# Fitting a minibinder to FabZ

A protein surface that mixes oily side chains with charges and exposed backbone poses a chemical problem. Covering the oily parts releases water, but each polar group buried along the way needs a new partner. This site on bacterial 3-hydroxyacyl-[acyl-carrier-protein] dehydratase FabZ, an enzyme of fatty acid synthesis, is such a surface.

The target sequence is: MSEPYDIARVLEALPHRYPLLLVDRVAELEKGKRIRAIKAVTMNEQFFQGHFPGRPIMPGVLQIEALAQASGILGIETLDLAGTGKLVYFMAIESAKFRAPVEPGCLLELESEFVQQRSKICKFACKASVEGKVTCEVGITAMIADS

The starting minibinder, 94 residues long, is: HHHHDDKELDKLLKEVGKDQEKKLKEFEKDLPPNAYLEFQQVQFKAYQKFRKKFPGHGLGGNGPSPLFQRFLKVMMEYEAKLQKILEENEKKKQ

This is the structural model for those sequences.
Amino acid sequence: MSEPYDIARVLEALPHRYPLLLVDRVAELEKGKRIRAIKAVTMNEQFFQGHFPGRPIMPGVLQIEALAQASGILGIETLDLAGTGKLVYFMAIESAKFRAPVEPGCLLELESEFVQQRSKICKFACKASVEGKVTCEVGITAMIADS
Amino acid sequence: HHHHDDKELDKLLKEVGKDQEKKLKEFEKDLPPNAYLEFQQVQFKAYQKFRKKFPGHGLGGNGPSPLFQRFLKVMMEYEAKLQKILEENEKKKQ
């Protein structure tokens, strides 16, 4: 599927909700290969409360959470897991590099590539960017399991 | 149960808090130009430990998690301490 899909479909794919649902829509998706999702980062985000007065910056761990959610969508769509009762669980988060802060007033692009699958173990290579400039890179290892 | 998970989170927060306090003390003595990004690496390590101990459901957890929200709040408090150090350093340069 190469067509973007909207927030209604994101809500069907992910269990996350306010204030920690960090994907607004999917701009591109190639099953078994890659995803490009979008998070609009606005001044109204809960995580800007007190972080920091006069210098709002998105917490770095939330960039990783957003990439994990995009990877989750890619995994669910690639493996046709919607409605099956199977879940994609984090096992490891590897090699994170933070290259630039993320500020409000931007579209955070969340890209994840499906790198390999061995049995129930999936690996994703991820990056977040704003207008082509990388802000965060991370490797994610996940497992497909019931419950 | 949930009460047990809160106590396990308390232990984790103490452990990762020691790492963050150590880094902040180092920054008070010698502040590198990329201190904010370096501190994010310390918080990444804390986040790794949190996810290993409380994996939840799916990538990014099982929706809004009270445990993760508690974890995030504590991480943001440490970032506020870093911001004070950065602001004090900027005043010295003026």

The binder meets FabZ with its second and third helices and the loop between them. All structures here are computed models, and their effects on binding are predicted rather than measured. Each trial makes one substitution in the binder and is compared with the template, meaning the best design so far.

## Trial 1: methionine in place of Tyr36

Tyr36, on the binder's second helix, rests against Ile57 in a target loop. Methionine in its place is predicted to strengthen binding.

Met36 keeps that contact, and the binder's Gln83 gains a hydrogen bond to the backbone of target Arg55. A flexible nonpolar chain may let the binder settle against this loop more easily than a rigid ring does. Met36 is carried forward.

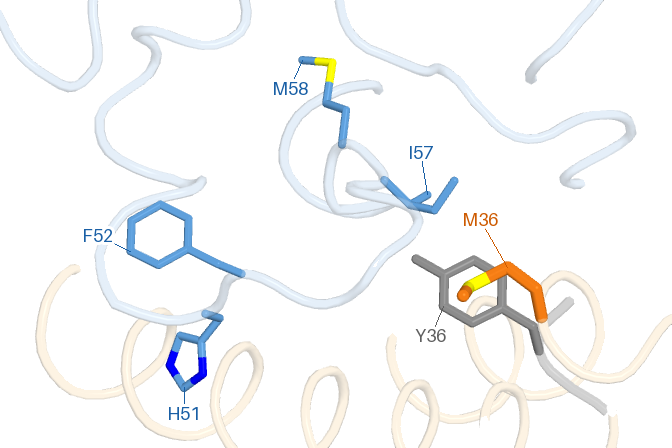
Methionine (orange) in place of Tyr36 (gray), with target His51, Phe52, Ile57 and Met58 in blue. The close-ups each come from a single predicted structure, whose polar contacts are dashed; the text follows the consensus of the predictions, so the two can differ.

## Trial 2: asparagine in place of Pro64

In the binder's loop, Pro64 lies against target His16 and Leu20. Substituting asparagine is computed to be favorable.

Asn64 hydrogen-bonds to the backbone of target Arg17 and Tyr18 while contacting Arg17 and Leu20. Proline cannot donate a hydrogen bond, so the new bonding plausibly explains the gain, even though the binder's Gly60 loses its backbone bond to target His16. Asn64 joins the template.

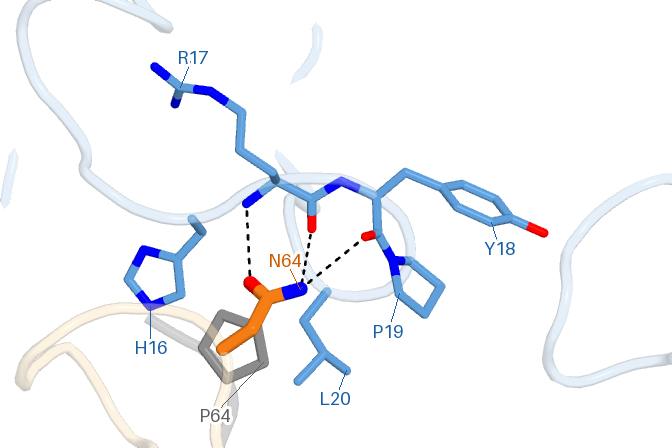
Asparagine in place of Pro64, beside the target loop from His16 to Leu20.

## Trial 3: asparagine in place of Glu79

Glu79, on the binder's third helix, only grazes target Ile57 and Pro59. With asparagine here, predicted binding is about the same.

Asn79 just brushes Pro59, and the binder's Arg51 gains a hydrogen bond to the backbone of target Phe90. Neither polar side chain at position 79 seems to make much use of its nonpolar neighbors. The template is unchanged.

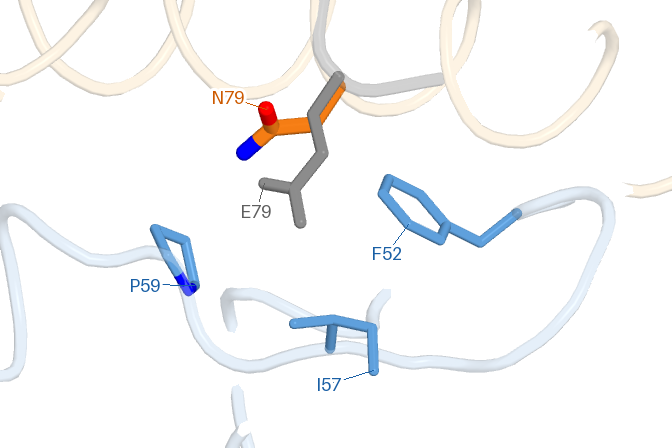
Asparagine in place of Glu79, with target Phe52, Ile57 and Pro59.

## Trial 4: lysine in place of Gly58

Gly58 in the binder's loop makes only a glancing contact with target Glu65. Lysine in its place is computed to be roughly neutral.

Lys58 finds no lasting partner, although the binder's neighboring His57 now meets target Tyr89. A nearby opposite charge does not guarantee a salt bridge, and this lysine probably stays in water. The template keeps glycine.

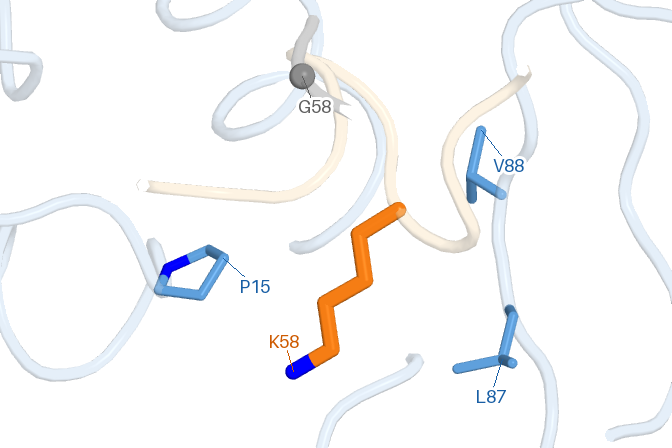
Lysine in place of Gly58, with the old binder overlaid on the new pose near target Pro15, Leu87 and Val88.

## Trial 5: aspartate in place of Gln83

From the third helix, the binder's Gln83 touches target Phe52 and hydrogen-bonds to the backbone of Arg55. Aspartate is predicted to bind about equally well.

Asp83 instead forms a hydrogen bond with target His51 and lies against Pro53. This looks like an even exchange of interactions along the same target loop, and Gln83 stays.

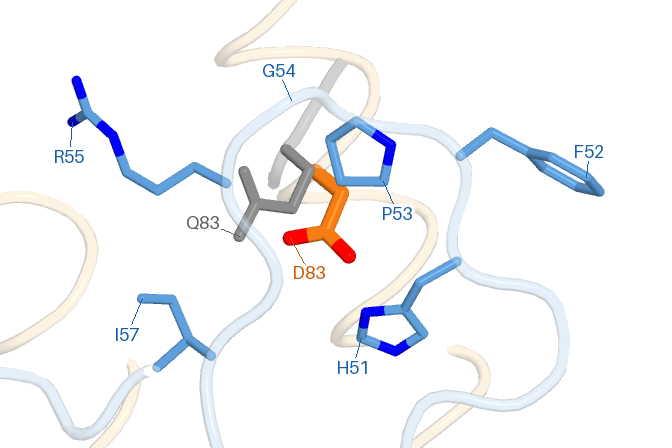
Aspartate in place of Gln83, with target His51, Phe52, Pro53 and Arg55.

## Trial 6: tryptophan in place of Gln69

Gln69, early in the binder's third helix, leans on target Leu20. The tryptophan variant is predicted to bind worse.

Trp69 reaches target Pro19 and Gln46 as well as Leu20, and the binder's Phe44 adds a contact with target Glu94. These additions do not explain the loss. The bulky ring may fit with strain or cut polar groups off from water. The template retains Gln69.

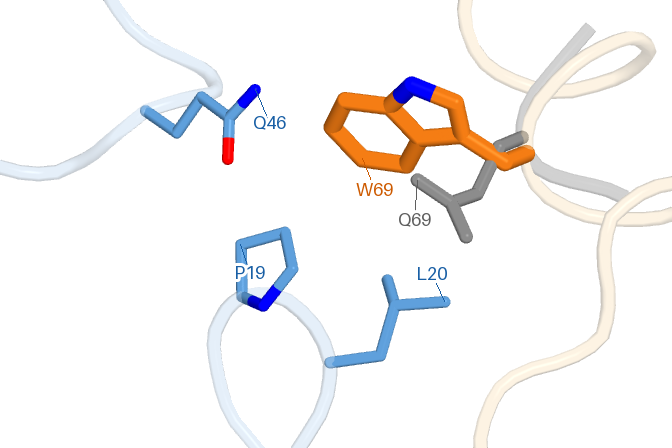
Tryptophan in place of Gln69, near target Pro19, Leu20 and Gln46.

## Trial 7: threonine in place of Phe68

The binder's Phe68, also on the third helix, nestles among target Leu20, Val61, Leu62 and Glu65. Threonine here is predicted to weaken binding.

Thr68 keeps only a faint contact with Leu20. The ring spans the distance between a target loop and a target helix, and a short, partly polar side chain likely leaves that space unfilled. Phe68 is kept.

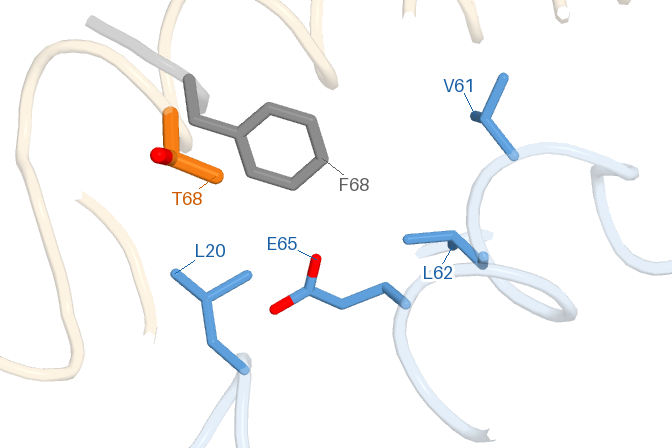
Threonine in place of Phe68, with target Leu20, Val61, Leu62 and Glu65.

## Trial 8: aspartate in place of Glu87

Far along the third helix, the binder's Glu87 touches target Pro53. Shortening it to aspartate makes little difference to predicted binding.

Asp87 preserves both the charge and the contact, which suggests that exact length matters little at this edge of the interface. The template stays as it is.

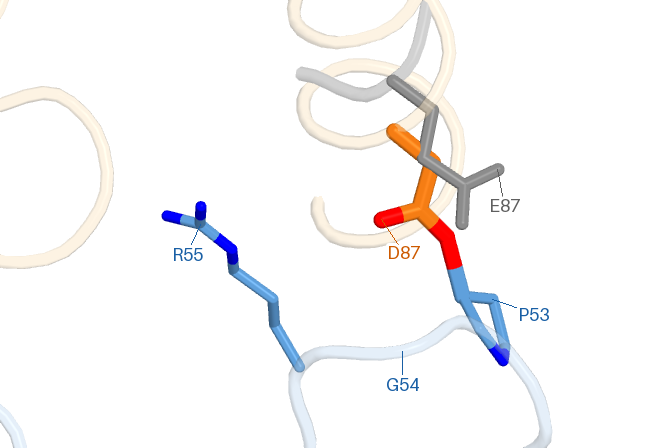
Aspartate in place of Glu87, beside target Pro53, Gly54 and Arg55.

## Trial 9: asparagine in place of Phe68

Asparagine now takes the place of the binder's Phe68, the ring that contacts target Leu20, Val61, Leu62 and Glu65. The substitution is computed to be unfavorable.

Asn68 scarcely reaches Leu20 and Glu65, and a new contact between the binder's Arg51 and target Ile93 does not compensate. Threonine and asparagine differ in shape yet fare alike, pointing to lost nonpolar bulk as the likely cause. Phe68 remains.

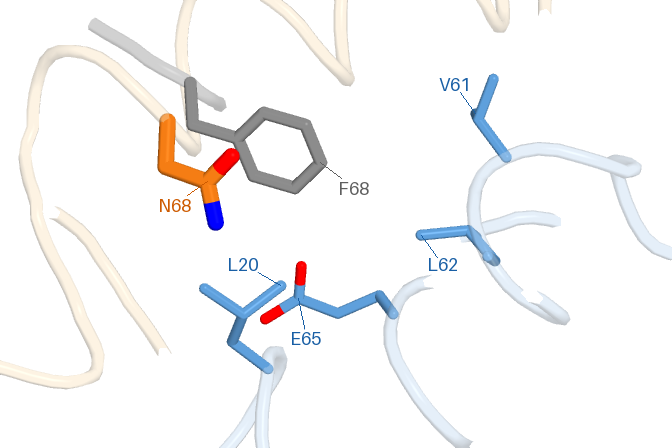
Asparagine in place of Phe68, with target Leu20, Val61, Leu62 and Glu65.

## Trial 10: isoleucine in place of Gln40

Gln40, on the binder's second helix, fits against target Gly60 and Phe98. With isoleucine there, the design is predicted to bind worse.

Ile40 touches Phe98 but not Gly60, and its neighbors loosen. The binder's Leu37 leaves target Phe98, its Gln41 loses a hydrogen bond to the backbone of target Ala96, and its Phe44 leaves target Ser95. Isoleucine branches close to the backbone, which may disturb how the helix sits on the target strand. Gln40 is retained.

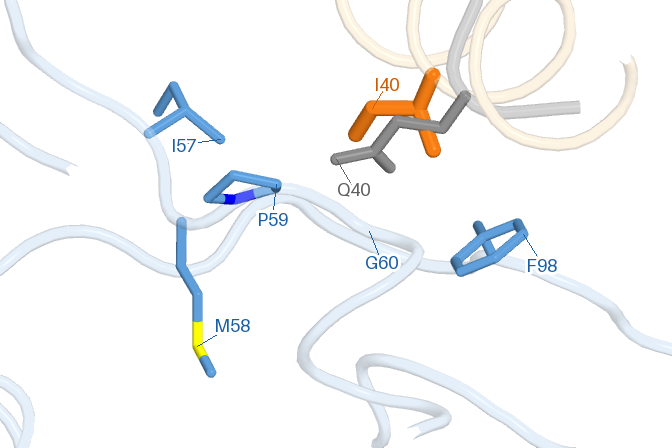
Isoleucine in place of Gln40, with target Ile57 through Gly60 and Phe98.

## Trial 11: leucine in place of Phe44

One helical turn along, the binder's Phe44 covers target Ile64, Ile93, Ser95, Ala96 and Phe98. Leucine leaves predicted binding essentially unchanged.

Leu44 contacts only Ala96 and Phe98. The binder's Gln41 moves its hydrogen bond from the backbone of target Ala96 to that of Phe98, while its Gln48 loses the bond to target Ile93. Leucine may preserve enough nonpolar cover despite its smaller footprint. The template keeps Phe44.

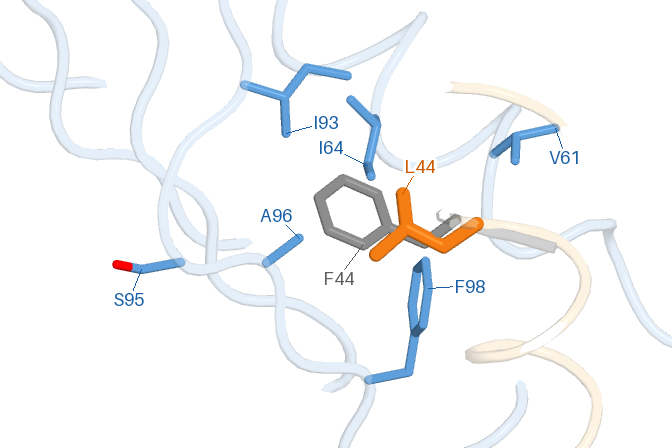
Leucine in place of Phe44, among target Val61, Ile64, Ile93, Ser95, Ala96 and Phe98.

## Trial 12: alanine in place of Met76

In the current template, Met76 on the third helix rests on target Phe47. Trimming it to alanine is computed to have little effect.

Ala76 only skims target His51. The binder's Phe44 and Phe68 lose contact with target Ser95 and Leu62 respectively, while its Arg51 gains target Ile93. The contacts do not readily explain this tolerance, though methionine may simply contribute little in this template. Met76 stays.

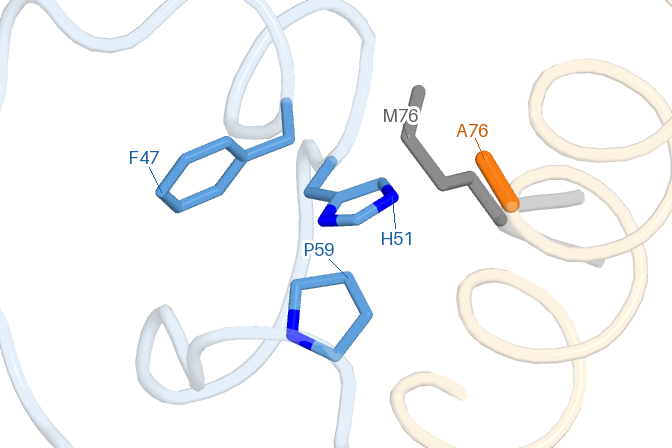
Alanine in place of Met76, near target Phe47, His51 and Pro59.

## Trial 13: isoleucine in place of Glu79

The binder's Glu79 still sits at the limit of reach of target Ile57 and Pro59. Isoleucine in its place is predicted to strengthen binding.

Ile79 presses against target Phe52 and Pro59. The binder's Met76 now also reaches Phe52, and its Ala80 meets target Pro53. Exchanging a charge for a compact hydrocarbon probably helps a nonpolar cluster form. The gain comes even though the binder's Arg51 loses its salt bridge to target Glu65 and its Phe44 leaves target Ser95. Ile79 enters the template.

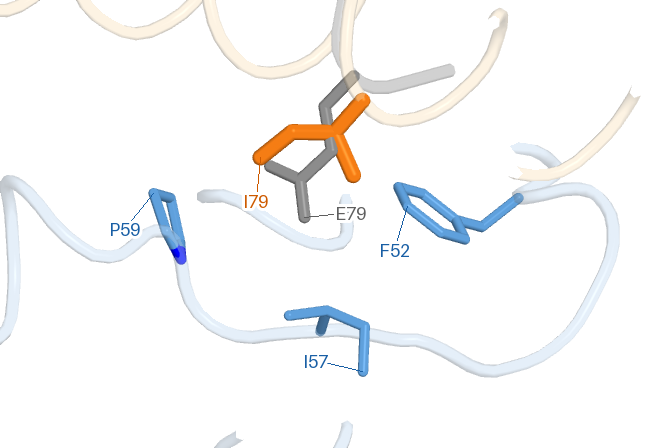
Isoleucine in place of Glu79, with target Phe52, Ile57 and Pro59.

## Trial 14: valine in place of Arg51

Arg51, on the binder's second helix, now hydrogen-bonds to the backbone of target Phe90 and lies along Phe90 and Ile93. The valine variant is predicted to bind about as well.

Val51 keeps only the Ile93 contact. Elsewhere, the binder's Phe44 regains target Ser95, its Phe68 trades target Glu65 for Val61, and its Ala80 leaves target Pro53. Arginine's charge and hydrogen bond appear to bring little net benefit, perhaps because water satisfies it equally well. With no gain predicted, Arg51 stays.

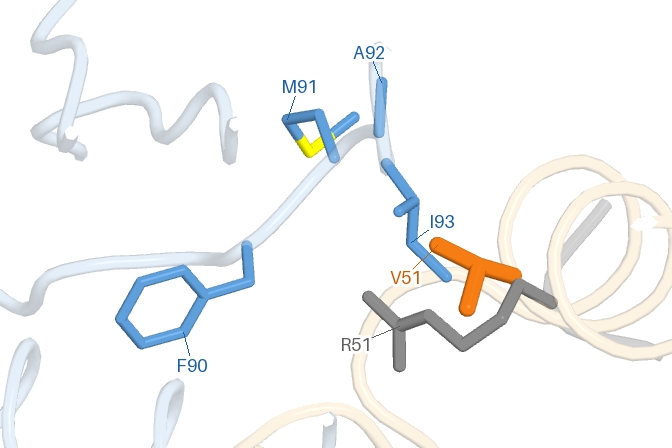
Valine in place of Arg51, beside target Phe90, Met91, Ala92 and Ile93.

## Trial 15: histidine in place of Gly58

Histidine goes in at the binder's Gly58, the loop residue that lightly brushes target Glu65. Computed binding hardly moves.

His58 lies against target Phe90, and the binder's Leu59 gains contact with target His16. These additions may be offset by the loss of glycine's backbone freedom. As with lysine, a side chain here brings no predicted advantage, and Gly58 remains.

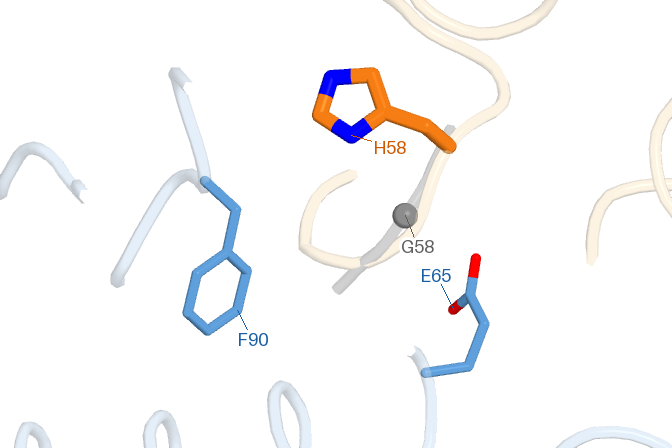
Histidine in place of Gly58, with target Glu65 and Phe90.

## Trial 16: phenylalanine in place of Ile79

The template's Ile79 sits against target Phe52 and Pro59. Enlarging it to phenylalanine is computed to be unfavorable.

Phe79 touches target Ile57 and Pro59 but gives up Phe52. The binder's Ala80 and Phe68 lose target Pro53 and Leu62 respectively, although its Glu87 picks up Pro53. The ring may be too large for the cluster, so shape seems to matter here along with nonpolar character. Ile79 is kept.

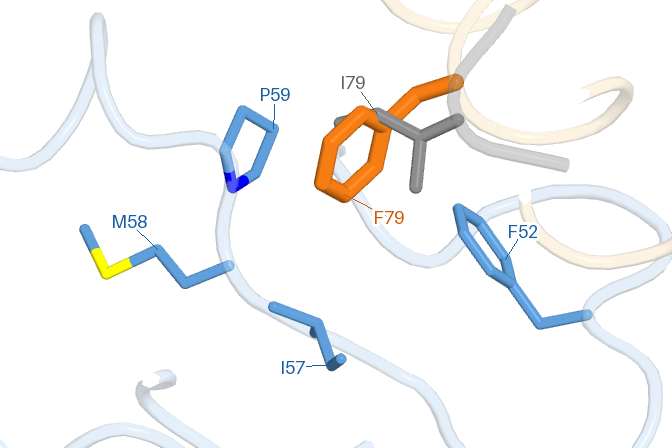
Phenylalanine in place of Ile79, with target Phe52, Ile57, Met58 and Pro59.

## Trial 17: arginine in place of Gln48

Gln48, on the binder's second helix, hydrogen-bonds to the backbone of target Ile93. Arginine is predicted neither to strengthen nor to weaken binding appreciably.

Arg48 makes the same bond, while the binder's Gln41 gains one to the backbone of target Phe98 and its Phe44 touches target Ser95. Either long hydrogen-bond donor apparently serves. The template retains Gln48.

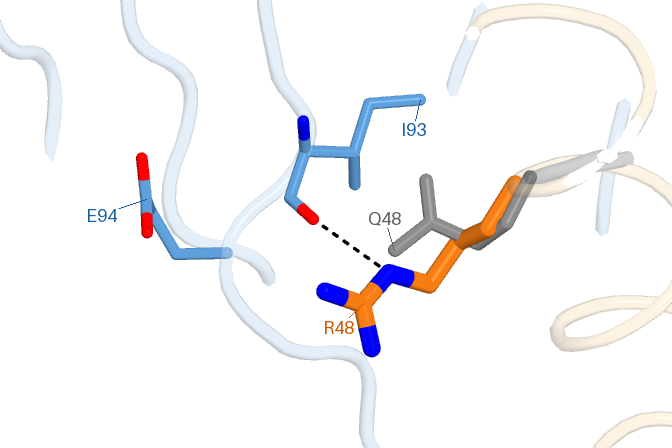
Arginine in place of Gln48, beside target Ile93 and Glu94.

## Trial 18: isoleucine in place of Gln40, with Ile79 present

The substitution of trial 10 is repeated on the newer template, where Gln40 still contacts target Gly60 and Phe98. This variant is predicted to bind far worse.

The binder shifts on the target, and Ile40 meets target Leu62 instead. The binder's Gln41, Phe44 and Met76 lose their respective contacts with target Phe98, Ile64 and Phe52. Losses on both helices suggest that position 40 helps seat the whole binder. Gln40 stays.

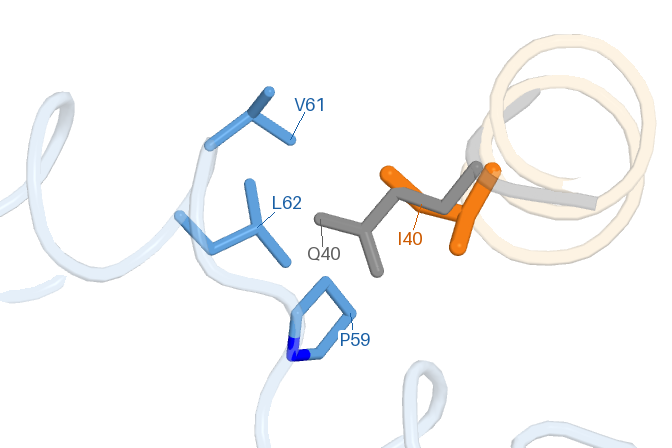
Isoleucine in place of Gln40, with the old binder overlaid on the new pose near target Pro59, Val61 and Leu62.

## What FabZ asks of a binder

The best design of the series carries Met36, Asn64 and Ile79, and is predicted to bind far better than the start.

Its sequence is: HHHHDDKELDKLLKEVGKDQEKKLKEFEKDLPPNAMLEFQQVQFKAYQKFRKKFPGHGLGGNGNSPLFQRFLKVMMEYIAKLQKILEENEKKKQ

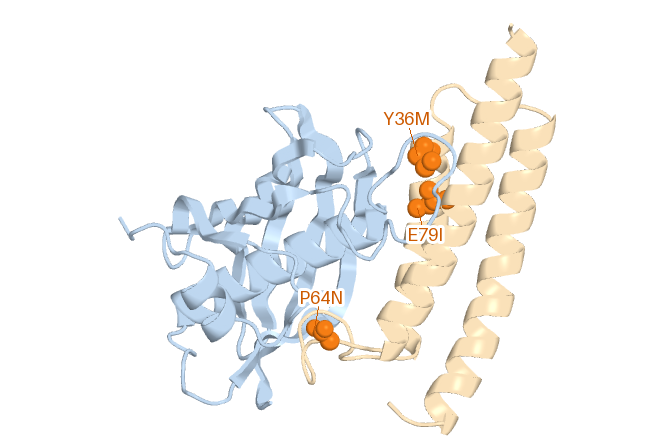
The whole final complex, with the target pale blue, the binder pale orange and the side chains that differ from the start as orange spheres.

The predictions favor nonpolar side chains of suitable size: flexible methionine at binder position 36 against target Ile57, phenylalanine at 68 against target Leu20 and Leu62, and compact isoleucine at 79 against target Phe52 and Pro59. They also favor asparagine at binder position 64, bonding to the backbone of target Arg17 and Tyr18, and glutamine at 40 beside target Gly60 and Phe98.

The binder's Leu37, Gln41, Tyr47, Leu59 and Leu72 also line the modelled interface, but no trial tests them. Binder positions 44, 48, 51, 58, 76, 83 and 87 tolerate the substitutions tried. The predictions argue against small polar residues at 68, isoleucine at 40, tryptophan at 69 and phenylalanine at 79. On this surface, they reward a good match of shape and chemistry more reliably than added contact alone.